The binder covers a largely helical face of its target, along with the edge of a neighbouring strand and a loop. The target is a phage-related protein from Pseudomonadota, or possibly one domain of it, and the binder is a 68-residue minibinder with three helices. All structures and binding outcomes here come from computation, not measurement.

Target sequence: MKKLQAKFYRTQGGIEPAREFLKELDPLDRKTVGADVATVEFGWPVGMPTCRPLGNGLWEVRSRISNGRIVRVIFCIADEAMVLLHGFVKKSQKTPKTDLDLAKSRKKEMEK

Starting binder: MTEEQVEFLASLFDGYFGGEDNSMSDLVRKVDDGSLDISKYTPEQVALIKELAAEIKARVERRIAEQR

Modelled complex:
């Protein structure tokens, strides 16, 4: 099985925004989200029920965490990497335009 | 699971995803084929890694079985 490698998008200043988001979660929630991301990484492309396409080469992993909250992590595939672009807590059923646009911008920046 | 055990597992994702050497899929594969370098971990940490890897593998296998 060809392996996929998860990586965090890194800004030109060396910041990894999705990694910082995950570090802000309680340890139990961070473990939950991490396990879901790792499941997609290990089982790609057969992780379809856990992740869904957002268009423009973007995908989303959804994790149900404590207190009924849902974390979303937006990623893209580049070569053999699953690049984690943006993480946030769901406040509505739809992906907010702001979060989607941020992920699009980061994907474009990474591709330069 | 103790708070320390949860924190260890949580920190593992920080190290593996972006900072160190290996993807999480590499970790699961190494556990599965017995090649994991355990010299970095305590025996308790090794047990936690194996349990996590087994859970991830089981989730993937379940999803494969659910596809038609």
């Amino acid at each position: 099985m060809k392996k996929l490698q998860a990586k965090f998008y890194r800004t030109q200043g060396g910041i990894e925004p999705a990694r910082e988001f995950l570090k802000e979660l309680d340890p139990l929630d961070r473990k939950t989200v991490g396990a879901d991301v790792a499941t997609v990484e290990f089982g790609w492309p057969v992780g379809m029920p856990t992740c869904r396409p957002l268009g423009n080469g973007l995908w989303e992993v959804r994790s149900r965490i404590s207190n009924g909250r849902i974390v979303r992590v937006i990623f893209c595939i580049a070569d053999e990497a699953m690049v984690l672009l943006h993480g946030f807590v769901k406040k509505s059923q739809k992906t907010p335009k702001t979060d989607l646009d941020l992920a699009k911008s980061r994907k474009k920046e990474m591709e330069k | 699971m103790t708070e320390e055990q949860v924190e260890f597992l949580a920190s593992l994702f920080d190290g593996y995803f972006g900072g160190e050497d290996n993807s999480m899929s590499d970790l699961v594969r190494k556990v599965d084929d017995g090649s994991l370098d355990i010299s970095k971990y305590t025996p308790e940490q090794v047990a936690l890694i194996k349990e996590l890897a087994a859970e991830i593998k089981a989730r993937v296998e379940r999803r494969i079985a659910e596809q038609r």

Initially, the binder's first helix lies along target P27 to A38, its second meets target E41 and F42, and its third runs from target D36 toward T50. Each candidate adds mutations to the running best, beginning with this starting binder.

Q: How would V6→I, D14→M and I64→K change the binder's engagement with the target?

A: They are predicted to strengthen it, and this candidate becomes the running best. Binder D14 offers only a backbone hydrogen bond to target R19. Methionine keeps that bond and settles against target F8, R19, L22 and R30, plausibly because its flexible, nonpolar chain suits this pocket. Binder I6 and K64 keep their predecessors' partners, so M14 is the likeliest contributor, though it is not tested alone.

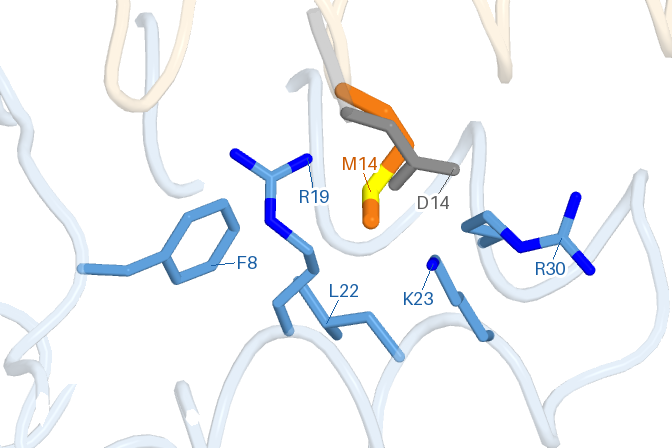
Binder D14→M beside target F8, R19, L22 and R30, with the old side chain gray, the new one orange and the target's residues blue. The close-ups each come from a single predicted structure, whose polar contacts are dashed; a bond that most other predictions lack is treated as absent in the text.

Q: Do S25→V, R63→S and Q67→F hurt or help binding?

A: They are predicted to hurt, so the running best stays. Binder S25 hydrogen-bonds to target E41 and the backbone of E41 and F42. Valine, lacking a hydroxyl, only rests against this patch. Binder S63 loses the arginine's contact with target G47, and F67 finds no lasting partner. The missing hydrogen bonds may well matter.

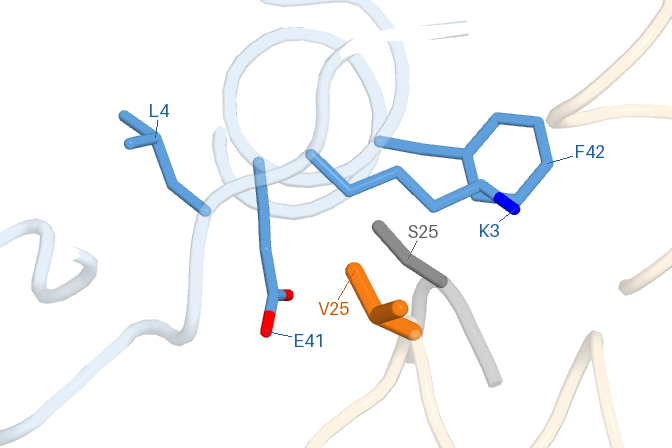
Binder S25→V near target K3, E41 and F42.

Q: Is the variant with I6→E, M14→D, S23→A and V28→I a downgrade or an upgrade from the running best?

A: A predicted downgrade, and it is set aside. Binder E6 only grazes target P27 and L28, where isoleucine sits snugly, and D14 gives up the methionine's pocket. Binder A23 and I28 retain their partners. Placing charges against nonpolar patches is a likely cost.

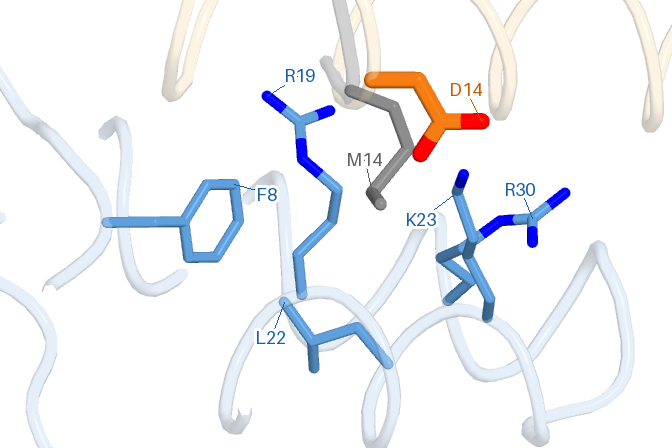
Binder M14→D beside target F8, R19, L22 and R30.

Q: What consequence do G18→D and I56→A have for target engagement?

A: Probably much weaker engagement, and neither is kept. No reliable bound arrangement emerges, so the new contacts are unknown. Alanine may be too short to replace binder I56 against target F42, and aspartate adds bulk and charge where binder G18 skims target F8 and R19.

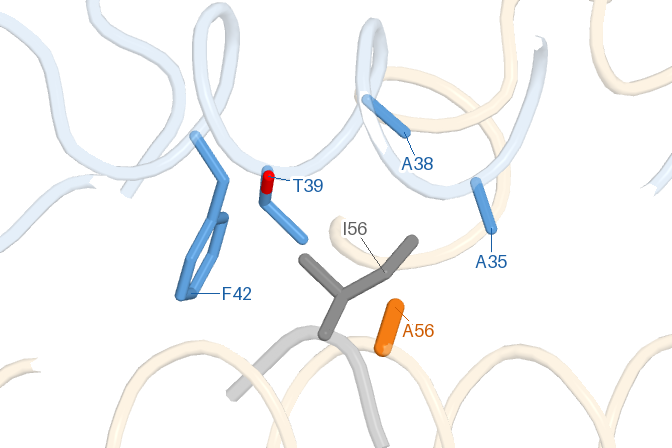
Binder I56→A near target A38, T39 and F42.

Q: What do A10→W, Y16→D and K57→Q do to binding?

A: They are predicted to impair it severely and are dropped. Binder A10 nestles against target P27, R30 and K31. Tryptophan meets target L22 and R30 instead, and binder L9 and F13 lose target K31, suggesting that the large ring disturbs the helix's fit. Binder D16 gains a salt bridge to target R19, while Q57 loses the lysine's contact with target F42.

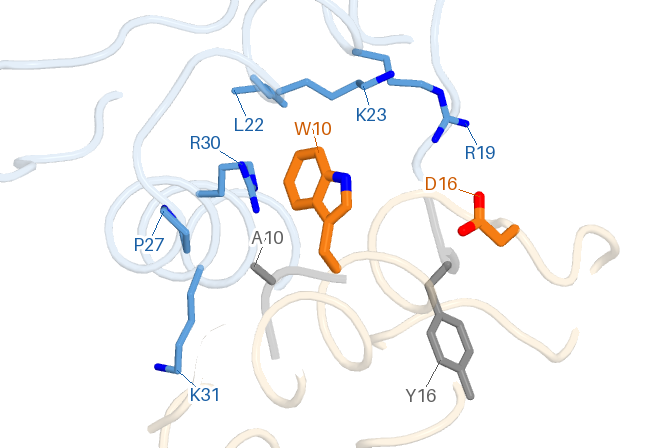
Binder A10→W and Y16→D with target R19, L22, P27, R30 and K31.

Q: How would E7→F, F13→Y and F17→H alter engagement?

A: They weaken it in the prediction, and the running best stands. Binder Y13 preserves the phenylalanine's contacts, while F7 only brushes target P27 and R30. The clearest loss is at binder position 17: phenylalanine lies among target A6, F8, G34, V37 and A38, but histidine makes no stable contact. Its smaller, more polar ring probably suits that greasy hollow poorly.

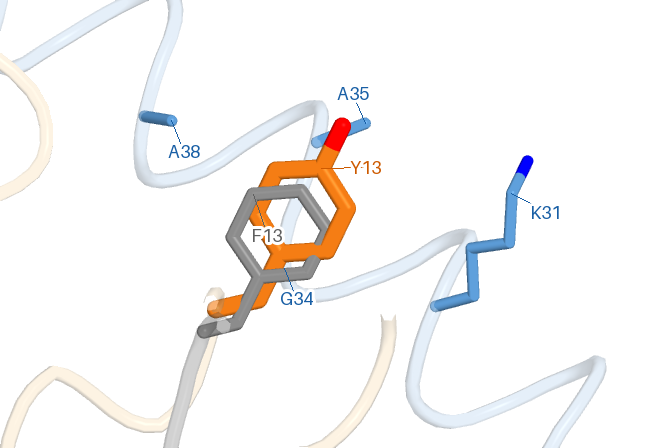
Binder F13→Y against target K31, G34, A35 and A38.

Q: Do F13→H, V28→A and V60→R help or hurt?

A: They are expected to hurt badly, and none is retained. The binder cannot be placed with confidence. All three replace nonpolar contacts: binder F13 on target K31, G34, A35 and A38, V28 on target F42, and V60 on target F42 and G43. Polar, shortened or charged replacements could each undermine that packing.

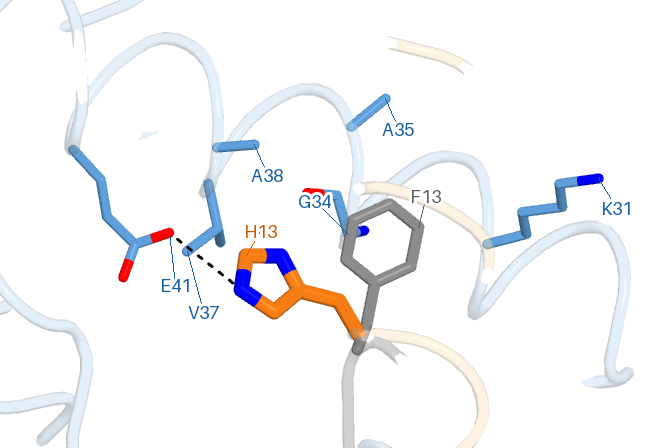
Binder F13→H near target K31, G34, A35 and A38.

Q: Should the variant with G18→W, S23→H and R59→N count as an upgrade or a downgrade?

A: A downgrade by prediction, so it goes no further. Binder W18 reaches target F8, L22, G34, V37 and L84, which glycine cannot, and H23 adds hydrogen bonds to target Q5 and A6. However, binder M14 loses target F8 and F17 loses target A6, so the tryptophan may be competing with its neighbours. Binder N59 also trades a salt bridge with target D36 for a hydrogen bond to T39.

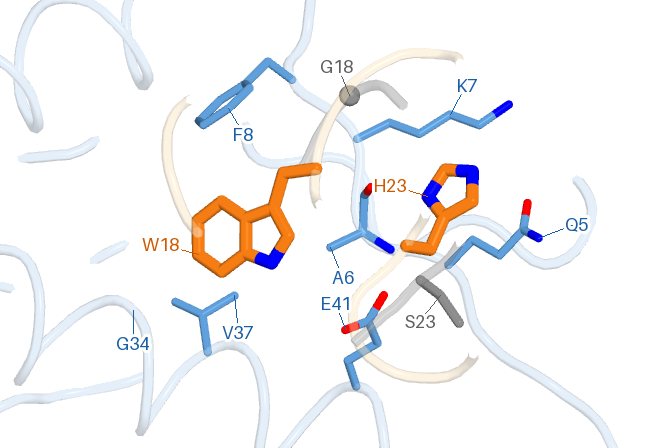
Binder G18→W and S23→H with target Q5, A6, F8, G34 and V37.

Q: What follows for target engagement from E7→D and M14→Y?

A: Probably weaker engagement, leaving the running best in place. Binder D7 still touches target P27. Binder Y14 keeps the backbone bond to target R19 and lies against K23 and R30, but abandons target F8 and L22. A rigid ring seems unable to follow methionine into the pocket.

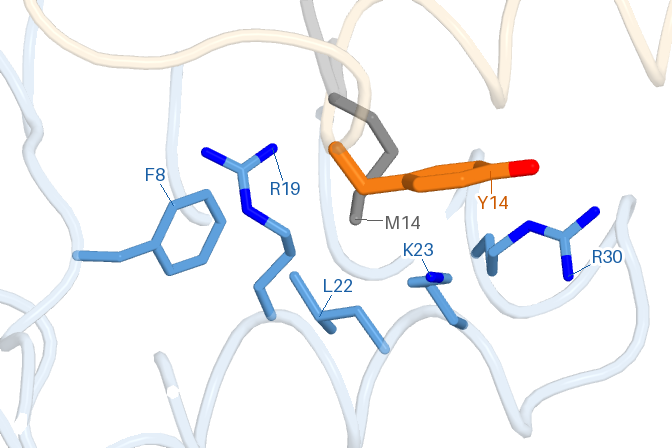
Binder M14→Y beside target F8, L22, K23 and R30.

Q: What do A10→G, V28→A, I56→D and K57→R do to binding?

A: They impair predicted binding sharply and are discarded. With no dependable model of the complex, only the old contacts offer clues. Binder V28, I56 and K57 all touch target F42, whose ring would welcome neither a shorter neighbour nor an aspartate. Glycine removes binder A10's methyl group from target P27, R30 and K31, and may loosen the helix.

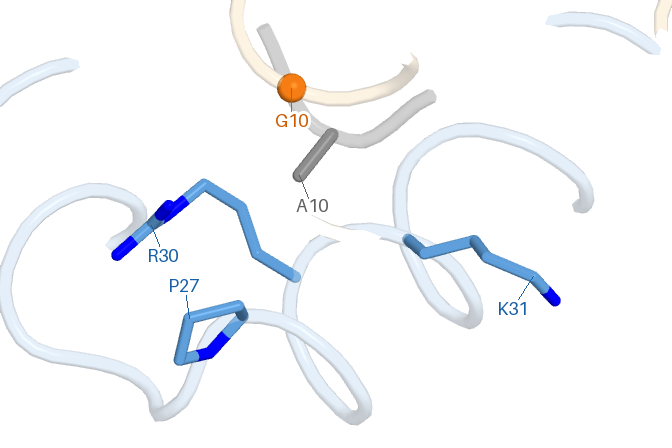
Binder A10→G near target P27, R30 and K31, with the variant laid onto the earlier design's pose.

Q: How would G18→S, D21→E, L27→M and D32→E change engagement?

A: They are predicted to strengthen it, and all four enter the new running best. Binder S18 hydrogen-bonds to target R19, which glycine merely skims, and a small uncharged side chain may fit here without crowding. Binder E21 takes over from N22 a backbone hydrogen bond to target Q5. Binder positions 27 and 32 have no lasting target contact before or after, and the gain cannot be assigned to one mutation.

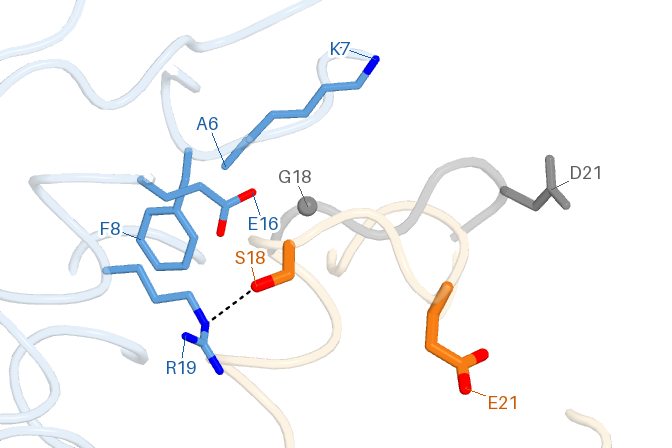
Binder G18→S and D21→E near target A6, K7, F8 and R19.

Q: Do I6→V and N22→G hurt or help binding?

A: They help, by prediction, and this candidate becomes the running best. Binder V6 touches target P27 and L28 just as isoleucine does. Binder N22 only grazes target Q5, whereas G22 takes the backbone hydrogen bond to it from E21. Glycine may let the loop turn more comfortably, but the contacts themselves do little to explain the gain.

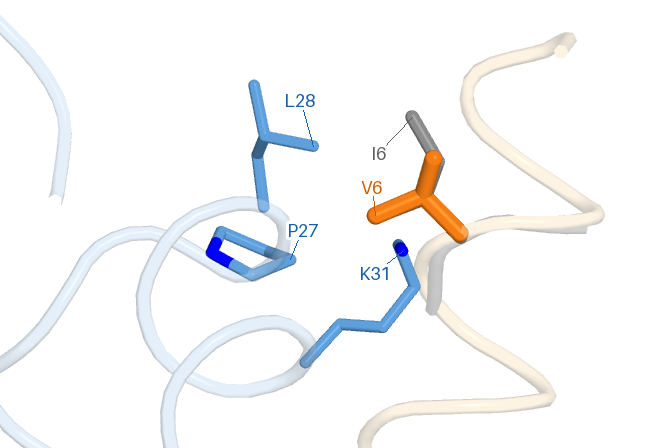
Binder I6→V against target P27, L28 and K31.

Q: Is the variant with V6→A, F17→K, R29→L and R63→K a step down or a step up?

A: A large predicted step down, so it is not adopted. Binder F17 now packs against target A6, F8, G34, V37 and L84 and forms a backbone hydrogen bond with F8. Lysine holds none of this, presumably because its charge is unwelcome there. Binder K63 keeps a hydrogen bond to target T50 but loses the arginine's packing along G47 to T50. Binder A6 and L29 keep the old partners, with L29 adding target K2.

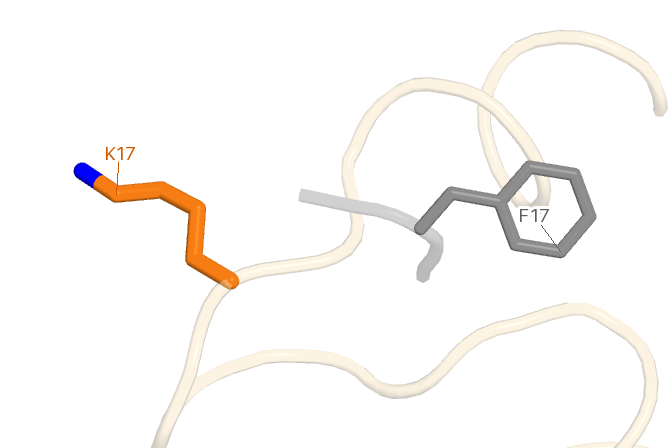
Binder F17→K, with the old binder laid onto the new pose and no target residue close enough to be drawn.

Q: What consequence do F13→A, S23→A, D26→E and V28→A have for engagement?

A: Probably far weaker engagement, and the running best holds. No trustworthy placement of the binder is found. Alanines remove binder F13's ring from the target helix, shorten V28 beside target F42, and strip the hydroxyl from S23 beside target Q5. Binder D26 has no regular partner to lose. Reduced nonpolar packing is a reasonable suspect.

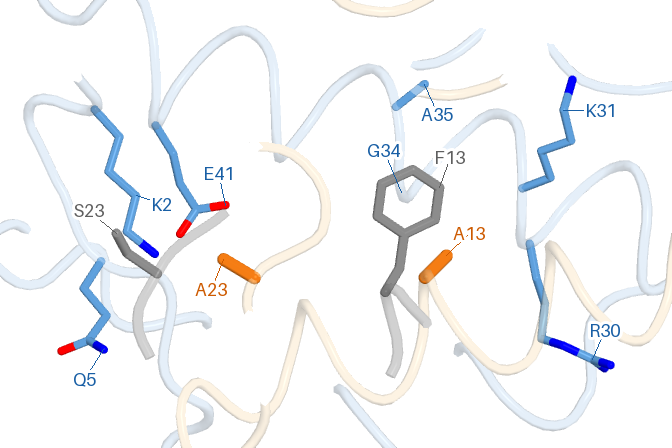
Binder F13→A and S23→A near target Q5, K31, G34 and A35.

Q: What do A10→W, F13→V, I56→L and R63→L do to binding?

A: They greatly impair it in the model and are left behind. Binder W10 again meets target L22 and R30 at the expense of P27 and K31. Binder V13 scarcely reaches target G34, L56 moves from target F42 to A35 and A38, and L63 loses the hydrogen bond to target T50. All the replacements are nonpolar, which suggests that shape matters as well as greasiness.

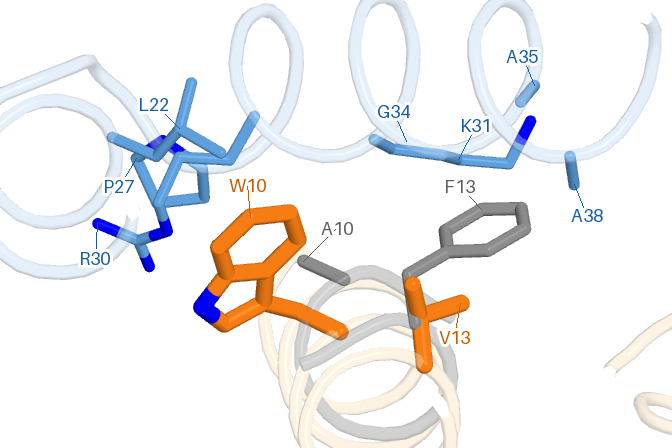
Binder A10→W and F13→V with target L22, P27, R30, K31 and G34.

Q: How would V6→L, M14→D, S18→D and K64→I affect engagement?

A: They are predicted to weaken it greatly, so none carries forward. The binder shifts on the target. Binder D14 forms a salt bridge with target R30 but forfeits methionine's packing, apparently a poor exchange. Binder L6 loses target P27, D18 lacks even the serine's light contacts, and I64 touches target V46 instead of G47.

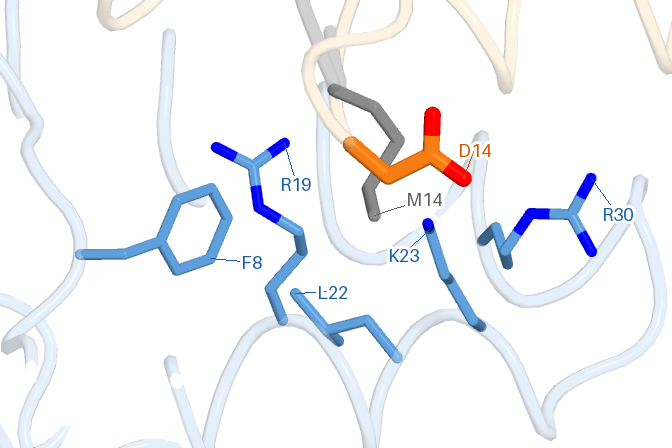
Binder M14→D beside target F8, R19, L22 and R30.

Q: Do V6→E, G22→N, M24→Y and D26→E help or hurt?

A: They are computed to hurt a great deal and are not kept. Binder M24 touches target A38 and bonds through its backbone to E41. Tyrosine instead lies on target K31, G34 and A35, while binder F13 loses K31 and A35, hinting at a rearranged interface. Binder E6 loses target P27 and N22 loses the bond to target Q5, although E26 gains a salt bridge with target K2.

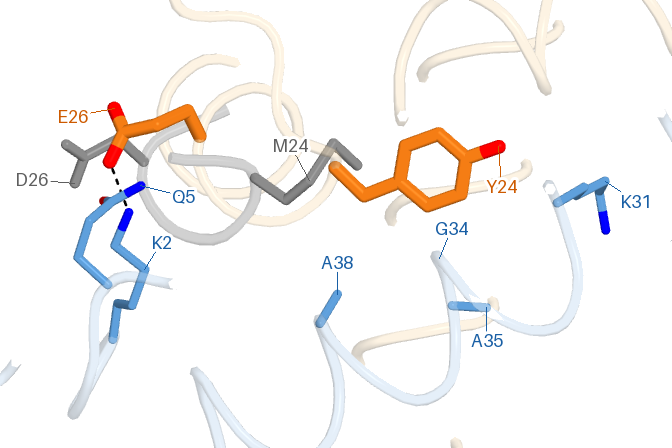
Binder M24→Y and D26→E near target K2, K31, G34 and A35, with the old binder laid onto the new pose.

Q: Should the variant with V6→R, F13→A, D26→Y and M27→V count as a downgrade or an upgrade?

A: A large predicted downgrade, and the running best remains. Binder R6 only brushes target P27 and L28, and A13 hardly reaches target R30 and G34. Binder positions 26 and 27 stay without firm contacts. The first helix probably suffers from losing both the valine's and the phenylalanine's packing.

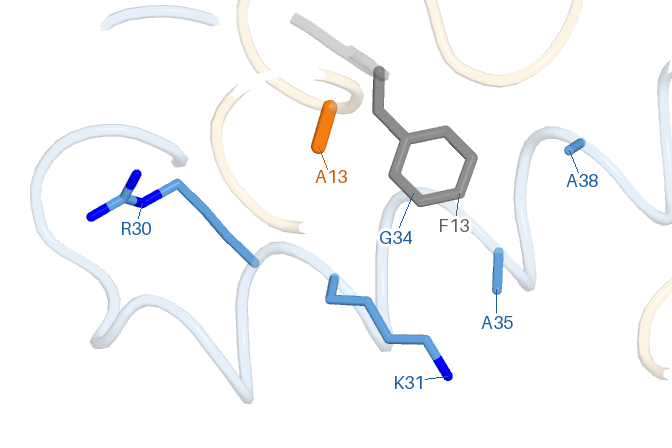
Binder F13→A near target R30, K31, G34 and A35.

The best design overall is the candidate made with I6→V and N22→G. Relative to the start, it carries D14→M, G18→S, D21→E, N22→G, L27→M, D32→E and I64→K. It is predicted to bind far better, with a confidently modelled interface.

Final binder: MTEEQVEFLASLFMGYFSGEEGSMSDMVRKVEDGSLDISKYTPEQVALIKELAAEIKARVERRKAEQR

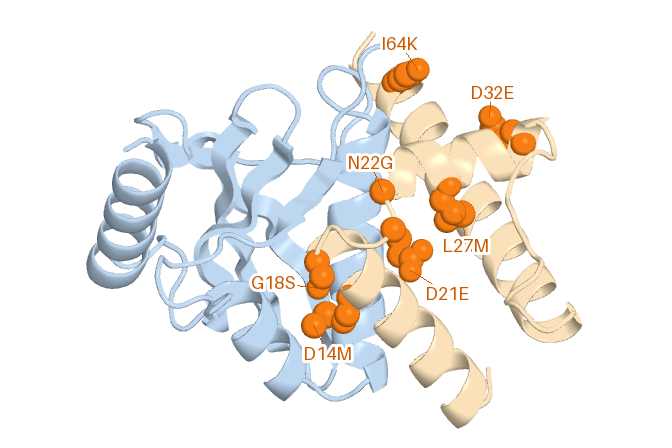
The whole final complex, with the target pale blue, the binder pale orange and the side chains that differ from the start as orange spheres.

Since mutations always come in groups, the preferences at single positions are inferences. On the binder's first helix, the predictions favor valine or isoleucine at 6 against target P27 and L28, and a small alanine at 10. They favor phenylalanine at 13 over target G34 and A35, flexible methionine at 14 reaching target F8 and L22, and phenylalanine at 17 beside target F8, V37 and L84. Serine suits binder position 18, and glycine suits the loop at 22.

Further along, the predictions favor binder M24 and S25 hydrogen-bonding to target E41, with binder V28, I56 and V60 surrounding target F42. Arginines at binder 59 and 63 supply a salt bridge to target D36 and a hydrogen bond to target T50.

They disfavor charges on the nonpolar patches, alanine at binder 13, 28 or 56, aspartate at 18, and large rings at 10, 14, 18 or 24. In these models, a new salt bridge does not make up for lost nonpolar packing.